Designing an antibody Fv against ribosomal protein uS9

The target, small ribosomal subunit protein uS9 from Thermus thermophilus: MEQYYGTGRRKEAVARVFLRPGNGKVTVNGQDFNEYFQGLVRAVAALEPLRAVDALGHFDAYITVRGGGKSGQIDAIKLGIARALVQYNPDYRAKLKPLGFLTRDARVVERKKYGKHKARRAPQYSKR

The starting Fv: VH: QITLKESGPTLVKPTQTLTLTCTFSGFSLSKSVGIVSWIRQPPGKALEWLASIYFNDAKYYNPSLKSRLTVTKDTSKNQVVLTMTNMDPVDTATYYCARMTFSDGSYWGQGTLVTVSS VL: DIQMTQSPSSLSTSVGDRVTITCRASQDIIDDLAWYQQKPGKAPKLLIYDATKLRSGVASRFSGSGSGTDFTFTISSLQPEDVATYFCQQDFIFPLTFGQGTKLEIK

A model of the two together, with the target as the first chain:
Amino acid sequence: MEQYYGTGRRKEAVARVFLRPGNGKVTVNGQDFNEYFQGLVRAVAALEPLRAVDALGHFDAYITVRGGGKSGQIDAIKLGIARALVQYNPDYRAKLKPLGFLTRDARVVERKKYGKHKARRAPQYSKR
Amino acid sequence: QITLKESGPTLVKPTQTLTLTCTFSGFSLSKSVGIVSWIRQPPGKALEWLASIYFNDAKYYNPSLKSRLTVTKDTSKNQVVLTMTNMDPVDTATYYCARMTFSDGSYWGQGTLVTVSS
Amino acid sequence: DIQMTQSPSSLSTSVGDRVTITCRASQDIIDDLAWYQQKPGKAPKLLIYDATKLRSGVASRFSGSGSGTDFTFTISSLQPEDVATYFCQQDFIFPLTFGQGTKLEIK
């Protein structure tokens, strides 16, 4: 099965994100995304990387999170989704990096407008 | 430059349904992230949140008004629409739409005064 | 629901004075708090978001501090154009809620 993987971390929160081609289903720890986050205003911000590359509704996301509070988990998921998208298509880095979606503090990068990040191999997964 | 403009009737009779439209310029709802909210302010009183709609179409409503409210978006017209049923004179207020972002705060329309009287 | 309690409800002071307005949330909202200025007949104007971040184009005399449940808005040196009503608003969890406002006047 075609699947793309990314991890994200924010403070104590750790997210593991598995993207599969699909129709926009998102689950967190086995629950529907909206049920898991129950009215937290920032929850949908975790999905911004998908919108930024025009992929909203084109992937199903299966997410596990642990540690931290729900706000930290949202930021961890956002980074995990962005990393999984870059594994799917490395060209997405050019859209995601200037928006700050590939750093742990996305708000800092948005101030720098058009900031360039050095190319760097992700060390987490061996793929040939 | 992002702008928001509320439009709709300025006078509504009791029991009628109010429909307000928020039209966006300077960005596309179909490609944007964030939340669009409707907020009202009765003359001389505090702001009251009514409803919000996310870019993924998730919707949230003020619990005290939920049975009377519907929020929708029409990305082809770049609009968000609020419908509020069974209007009453106590609903007289200025109605604002606002776009709330997670990166640089919020953007508000100028508001539209809606008066409910016979 | 999160109640936002703002203090004081009104304040009268002199040009050049330091102004401090406080906002307390009934539960932890981390830093998901905004400060707005509203003049009569106008829409609210965002000054501060995420508790401490100054909105682009807003004068540097305005600042915000705090996290969790206790937040403070400060005008370092009051100017005549700062006469307005100021609101806090939490955007942590629905329903979105606003403080009742602080009416600021010049003596």

The site spans helical target residues F33, N34, V41, R42, V44, A45, L47, E48 and R51, strand residue V26, and loop residues G24, Q38, G39, L40 and L56. Binder residues are always marked heavy or light, and numbering is sequential along each chain. Initially, light CDR3 lies along target G39 to V41, while the heavy loops reach across to target R51 and L56.

Every structure and outcome here is computed, with nothing measured. Each candidate is made from the current lead, the best design so far, and compared with it.

1. Q: Is the candidate with heavy Y54F, light F92Y and light F94T predicted to improve on the starting design? A: No, it is roughly equal, so the start stays. Without its hydroxyl, heavy F54 loses a hydrogen bond to the target V41 backbone but gains packing on target G39 and V41. Light T94 gives up the ring's packing, while both light positions keep their backbone hydrogen bonds.

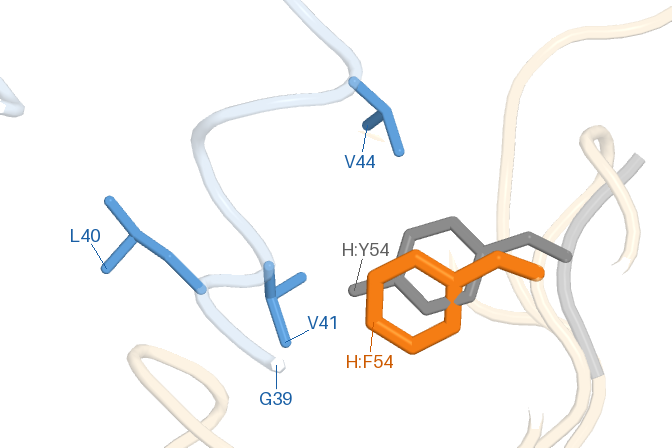
Heavy Y54F near target G39, L40, V41 and V44, with the old side chain gray, the new one orange and target residues blue. Dashes in these pictures mark polar contacts in a single prediction; the text follows the consensus of the predictions, so the two can differ.

2. Q: How do heavy Y54F, heavy N56L and light F94T affect predicted binding strength? A: It increases, giving a new lead. Heavy N56 only grazes the target, whereas heavy L56 nestles against target V26, F33 and L47 in a shifted pose. The other two swaps appear in the neutral first candidate, so matching leucine to this hydrophobic patch is the likeliest cause.

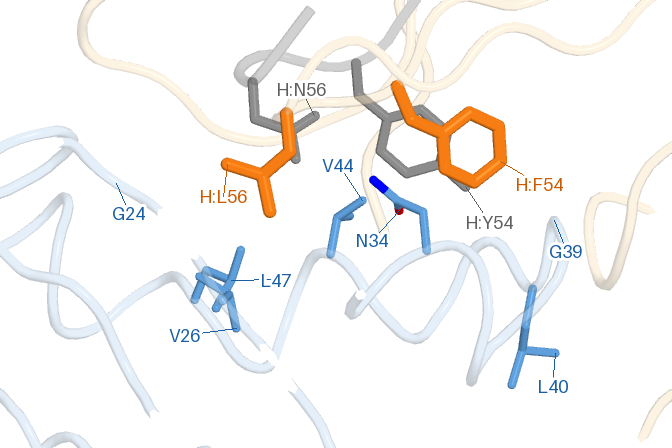
Heavy Y54F and N56L near target V26, N34, G39, V44 and L47.

3. Q: Is predicted binding lower or higher after heavy G34A, F54Y and F55H? A: Essentially the same, and the lead stays. Heavy Y54 adds a hydrogen bond to the target G39 backbone, but heavy H55 only brushes target L47 and L56, where phenylalanine packs. Heavy A34 has no steady contact. The pose shifts, and gains and losses may cancel.

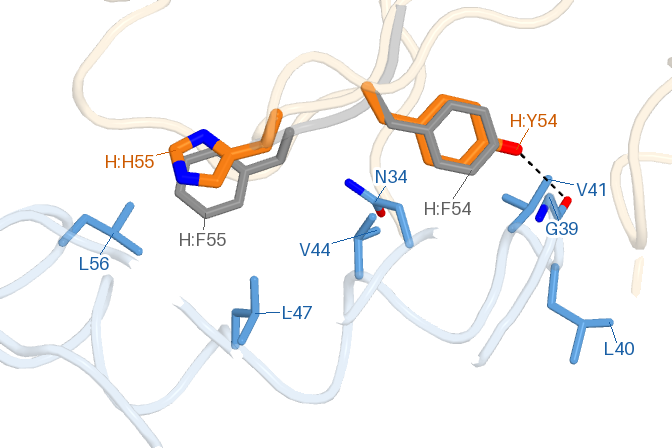
Heavy F54Y and F55H near target G39, V41, V44, L47 and L56.

4. Q: Are heavy G34Y, light I30D and light D91L predicted to improve on the current lead? A: No, the result is roughly equal, and they are dropped. Light D30 trades packing on target R42 for salt bridges with target R120 and K127, outside the main site. Heavy Y34 and light L91 make little or no contact, and packing on target L56 is lost.

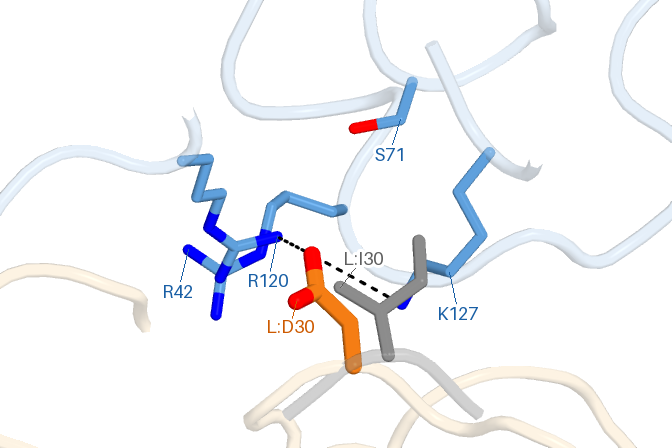
Light I30D with target R42, S71, R120 and K127.

5. Q: What do heavy I35V, F55I and T101S with light F92Y do to predicted binding strength? A: It increases slightly, and all four carry forward. In a shifted pose, heavy I55 keeps target L47 and L56 and adds target V44 and R51, perhaps fitting the helix more closely. Heavy V35 eases off target V41, heavy S101 has no steady contact, and light Y92 behaves like the phenylalanine.

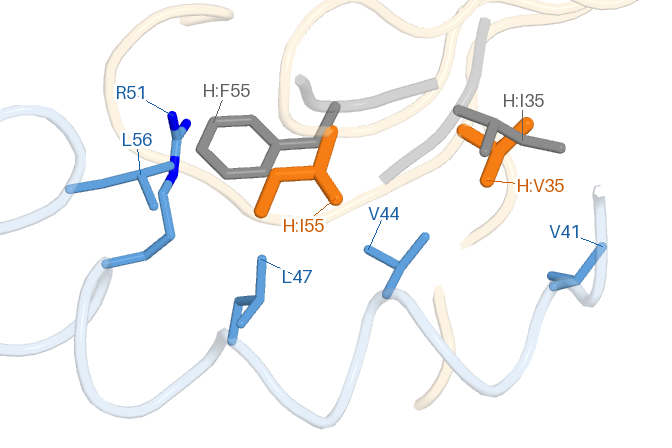
Heavy F55I and I35V near target V41, V44, L47, R51 and L56.

6. Q: Is modelled binding lower or higher after heavy V35I, F54W and I55L? A: Far lower, so the lead stays. Heavy I35 regains target V41, heavy L55 keeps the same partners, and heavy W54 adds a hydrogen bond to target N34. However, heavy L56 loses target V26 and F33. The bulky tryptophan may pry the loop off that patch, though it is not tested alone.

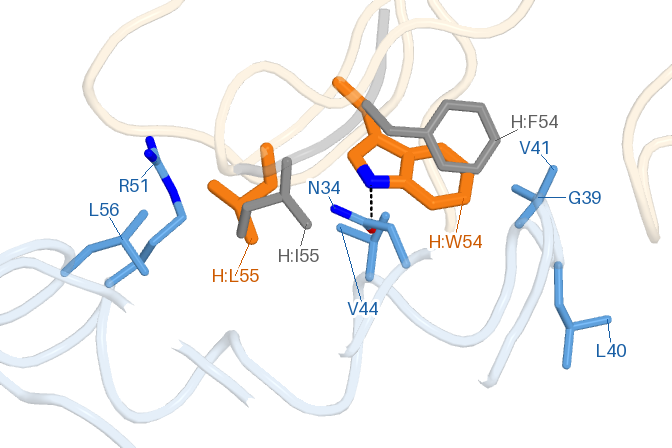
Heavy I55L and F54W near target N34, G39, V41, V44 and R51.

7. Q: Are heavy F54Y and I55F with light Y92F and T94Y predicted to improve on the current lead? A: No, they are a large step backward and are dropped. Light Y94 adds packing and light F92 holds its contacts, but the pose shifts. Heavy Y54 leaves target G39 and V41, heavy F55 leaves target V44 and R51, and heavy L56 loses target F33 and L47. A displaced heavy CDR2 probably explains the loss.

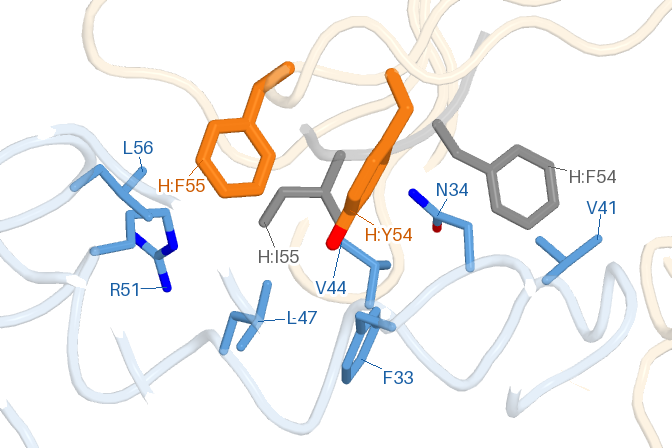
Heavy I55F and F54Y near target F33, N34, V44, L47 and L56.

8. Q: How do heavy A58G, light L33F and light D91L affect computed binding strength? A: It increases, and this becomes the lead. Heavy G58 loosens its contact with target N34, light F33 has no steady contact, and light L91 still just skims target V41. Elsewhere, heavy V33 gains target L47 and heavy F102 gains target R42. The swapped residues' own contacts do not explain the improvement.

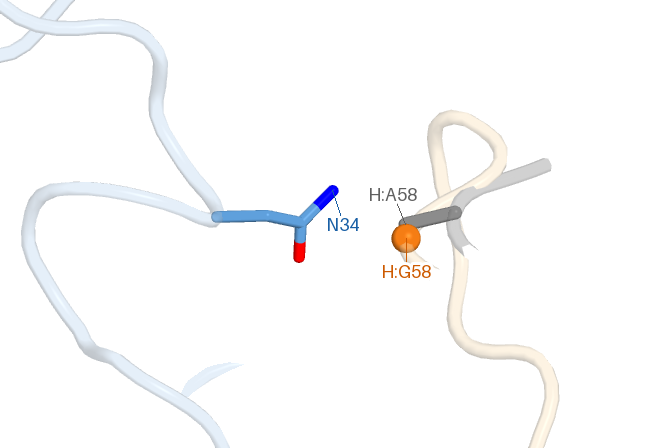
Heavy A58G beside target N34.

9. Q: Is predicted binding lower or higher after heavy I55M, light I30D and light Y92M? A: Slightly lower, so the lead stands. Heavy M55 keeps the isoleucine's partners, and light D30 finds none. Light M92 retains its backbone hydrogen bond but loses the ring's packing on target L40. That loss, or the broken salt bridge between light D32 and target R42, may be responsible.

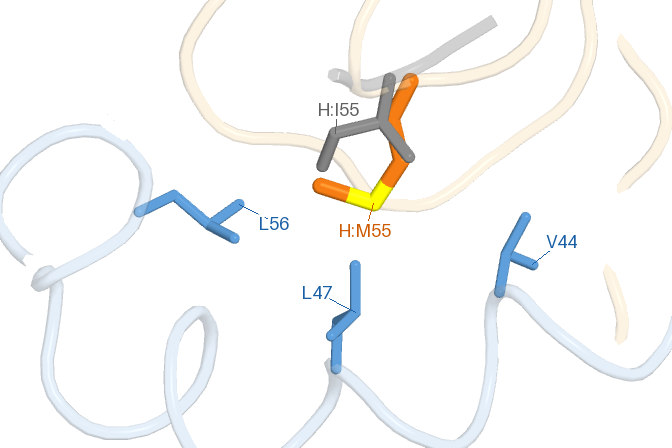
Heavy I55M near target V44, L47 and L56.

10. Q: Are heavy K31D, heavy F102E and light I30Q expected to improve on the current lead? A: No, they are roughly equal and are not kept. Heavy E102 gives up packing on target V41 and R42 and sits near the like-charged target E48. A new hydrogen bond from light Q30 to target R42 may compensate. Heavy D31 remains peripheral.

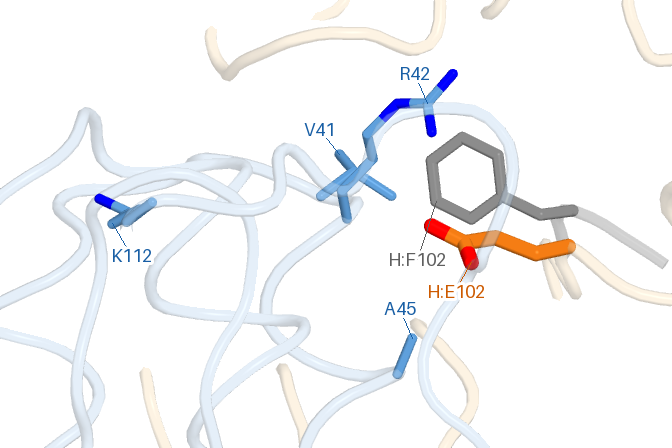
Heavy F102E with target V41, R42, A45 and K112.

11. Q: What does light I30D alone do to predicted binding strength? A: It is about unchanged, and the lead stays. The side chain goes from grazing target R42 to grazing target S71, forming no salt bridge. Light D32 loses its bridge to target R42, while heavy V33 trades target R51 for K127 and R128.

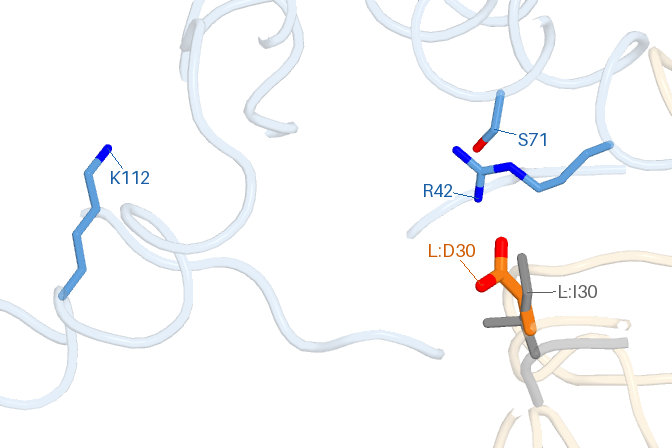
Light I30D with target R42, S71 and K112.

12. Q: Is computed binding lower or higher after heavy S28L, heavy L56N and light I30K? A: Lower, so none is kept. Heavy N56 hydrogen-bonds to target N34 and still meets target L47, but loses target V26 and F33. Neither heavy L28 nor light K30 has a steady contact, making the uncovered hydrophobic patch the likely cause.

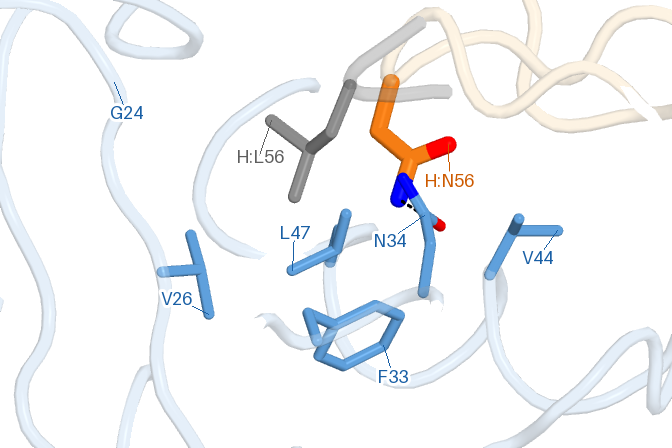
Heavy L56N near target V26, F33, N34 and L47.

13. Q: Are heavy D104E, heavy G105P and light I30D predicted to improve on the current lead? A: Yes, slightly, and they carry forward. Light D30 now forms a salt bridge with target R42. This may outweigh heavy E104 approaching the like-charged target E48 and heavy F102 leaving target V41. Heavy P105 has no steady contact. Since light I30D alone is neutral, the heavy CDR3 swaps appear to matter too.

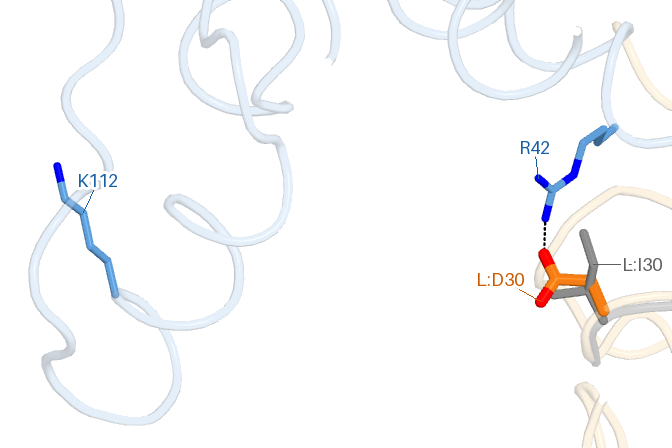
Light I30D with target R42 and K112.

14. Q: How does heavy L56N alone affect modelled binding strength? A: It decreases, and leucine stays. Packing on target V26 and F33 again disappears, and the pose shifts. New hydrogen bonds to target N34 and R51 do not make up the difference. This isolated swap suggests that the patch needs a nonpolar side chain more than a similarly sized amide.

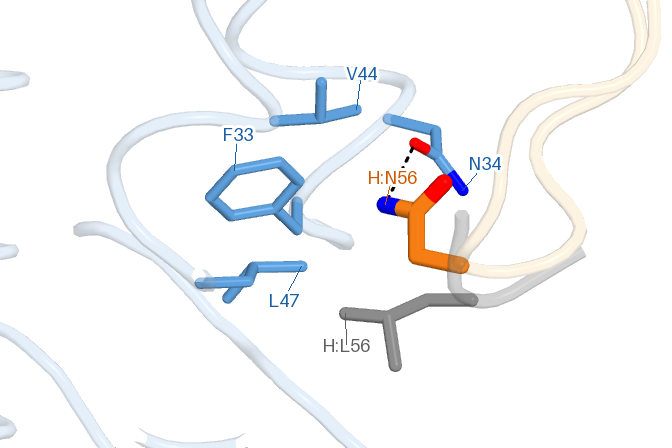
Heavy L56N near target F33, N34, V44 and L47.

15. Q: Is predicted binding lower or higher after heavy K31Y, Y60N and F102V? A: Lower, and the lead holds. Heavy Y31 gains contact with target R51, and heavy V102 meets target V41 instead of R42. Heavy N60 loses the tyrosine's packing on target Q38 and G39 and its hydrogen bonds to the target N34 and G39 backbone. Asparagine is plausibly too short for that job.

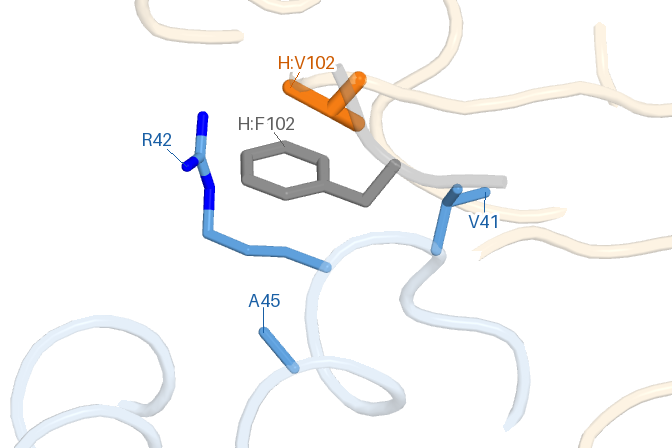
Heavy F102V near target V41, R42 and A45.

16. Q: Are heavy V33Y, heavy F102Q and light Y92V expected to improve on the current lead? A: No, they are a step backward and are dropped. Heavy Y33 keeps target R51 but loses V44, L47 and E48, perhaps because the ring is too large to lie there. Heavy Q102 still meets target R42. Light V92 loses target L40, and both light-chain salt bridges to target R42 vanish, so the cost may be shared.

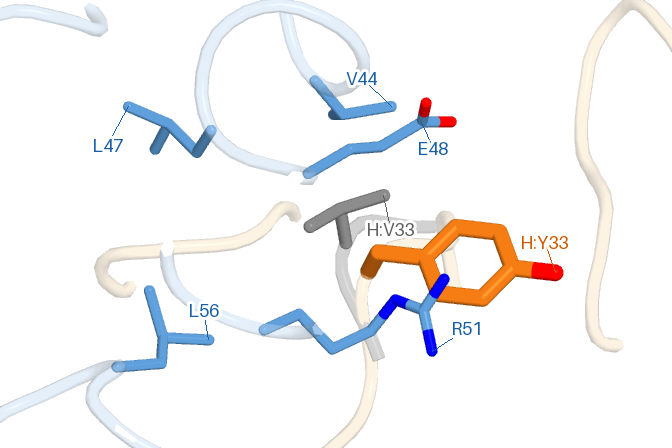
Heavy V33Y near target V44, L47, E48, R51 and L56.

17. Q: What does heavy G34V do to predicted binding strength? A: It increases slightly, giving a new lead. Neither glycine nor valine steadily touches the target, but neighboring heavy V33 gains target L56. Valine restricts the backbone more than glycine does and may help position the loop.

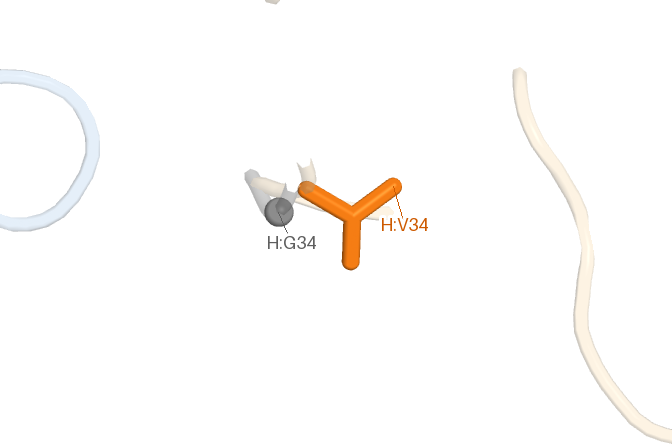
Heavy G34V, with no target residue close enough to be drawn.

18. Q: Is modelled binding lower or higher after heavy K31R, F54R, Y60Q and S101L? A: Far lower, so the lead stays. Heavy R54 exchanges packing on target G39 and V41 for hydrogen bonds, and heavy Q60 bonds to the backbone of target Q38 instead of N34 and G39. Heavy L101 gains target V44, while heavy R31 remains peripheral. Placing a charge against a nonpolar surface may be costly, as may losing the light D32 bridge to target R42.

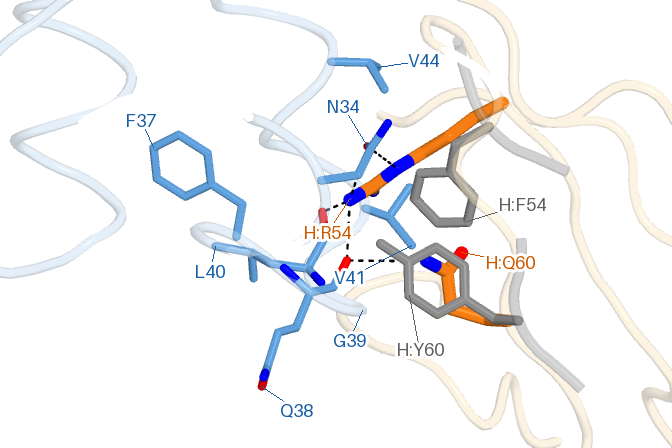
Heavy F54R and Y60Q near target N34, Q38, G39, L40, V41 and V44.

19. Q: Are heavy I55Y, heavy L56I and light Y92V predicted to improve on the current lead? A: No, they are roughly equal, and the lead is unchanged. Heavy I56 covers target V26, F33 and L47 as leucine does. Heavy Y55 loses target N34 and V44, light V92 loses target L40, and the bridges to target R42 break. New packing by heavy F54 and F102 may offset this.

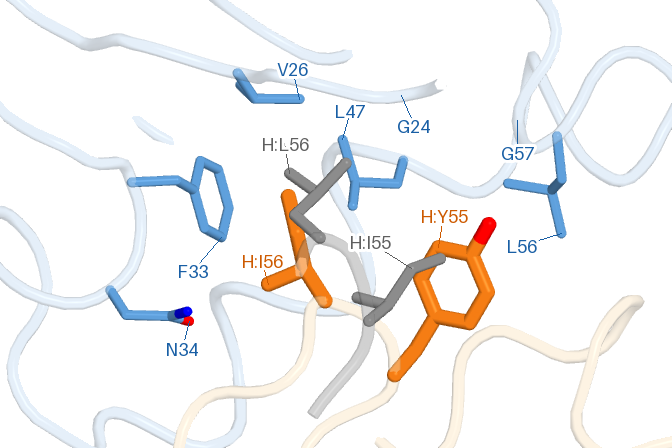
Heavy L56I and I55Y near target V26, F33, N34, L47 and L56.

The best design overall is candidate 17: VH: QITLKESGPTLVKPTQTLTLTCTFSGFSLSKSVVVVSWIRQPPGKALEWLASIFILDGKYYNPSLKSRLTVTKDTSKNQVVLTMTNMDPVDTATYYCARMSFSEPSYWGQGTLVTVSS VL: DIQMTQSPSSLSTSVGDRVTITCRASQDIDDDFAWYQQKPGKAPKLLIYDATKLRSGVASRFSGSGSGTDFTFTISSLQPEDVATYFCQQLYITPLTFGQGTKLEIK

It carries heavy G34V, I35V, Y54F, F55I, N56L, A58G, T101S, D104E and G105P, plus light I30D, L33F, D91L, F92Y and F94T. It is predicted to bind far better than the start, and its interface is modelled with confidence.

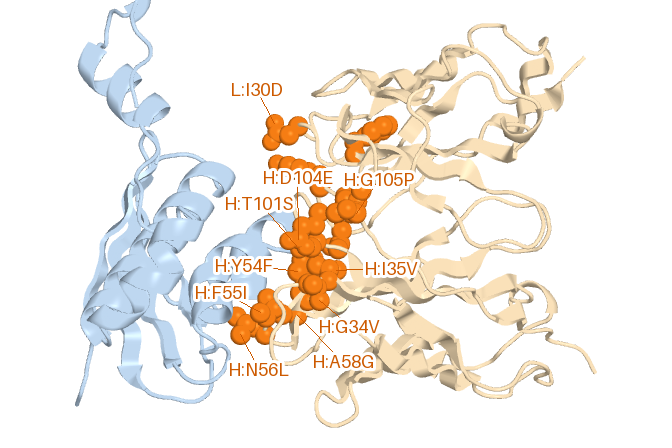
The final complex, with the target pale blue, the binder pale orange and side chains that differ from the start as orange spheres.

The predictions most clearly favor a branched hydrophobic residue at heavy 56, leucine or apparently isoleucine, against target V26, F33 and L47. Beside it, they favor phenylalanine at heavy 54 over target G39, V41 and V44, with tyrosine sometimes tolerated. Heavy 55 is more permissive, and isoleucine serves well against target V44, L47 and L56. Evidence from combined swaps also supports a compact valine at heavy 33 and a tyrosine at heavy 60 that reaches the target backbone.

On the light chain, the favored designs pair the backbones of positions 92 and 94 with target V41 and G39 and rest an aromatic light 92 on target L40. Acidic light 30 and 32 can bridge to target R42, although those bridges come and go without always changing the outcome.

The predictions argue against asparagine at heavy 56. Less certainly, because these swaps never occur alone, they disfavor tryptophan or arginine at heavy 54, amides at heavy 60 and tyrosine at heavy 33. Above all, they favor keeping the hydrophobic patch covered over adding hydrogen bonds at its expense.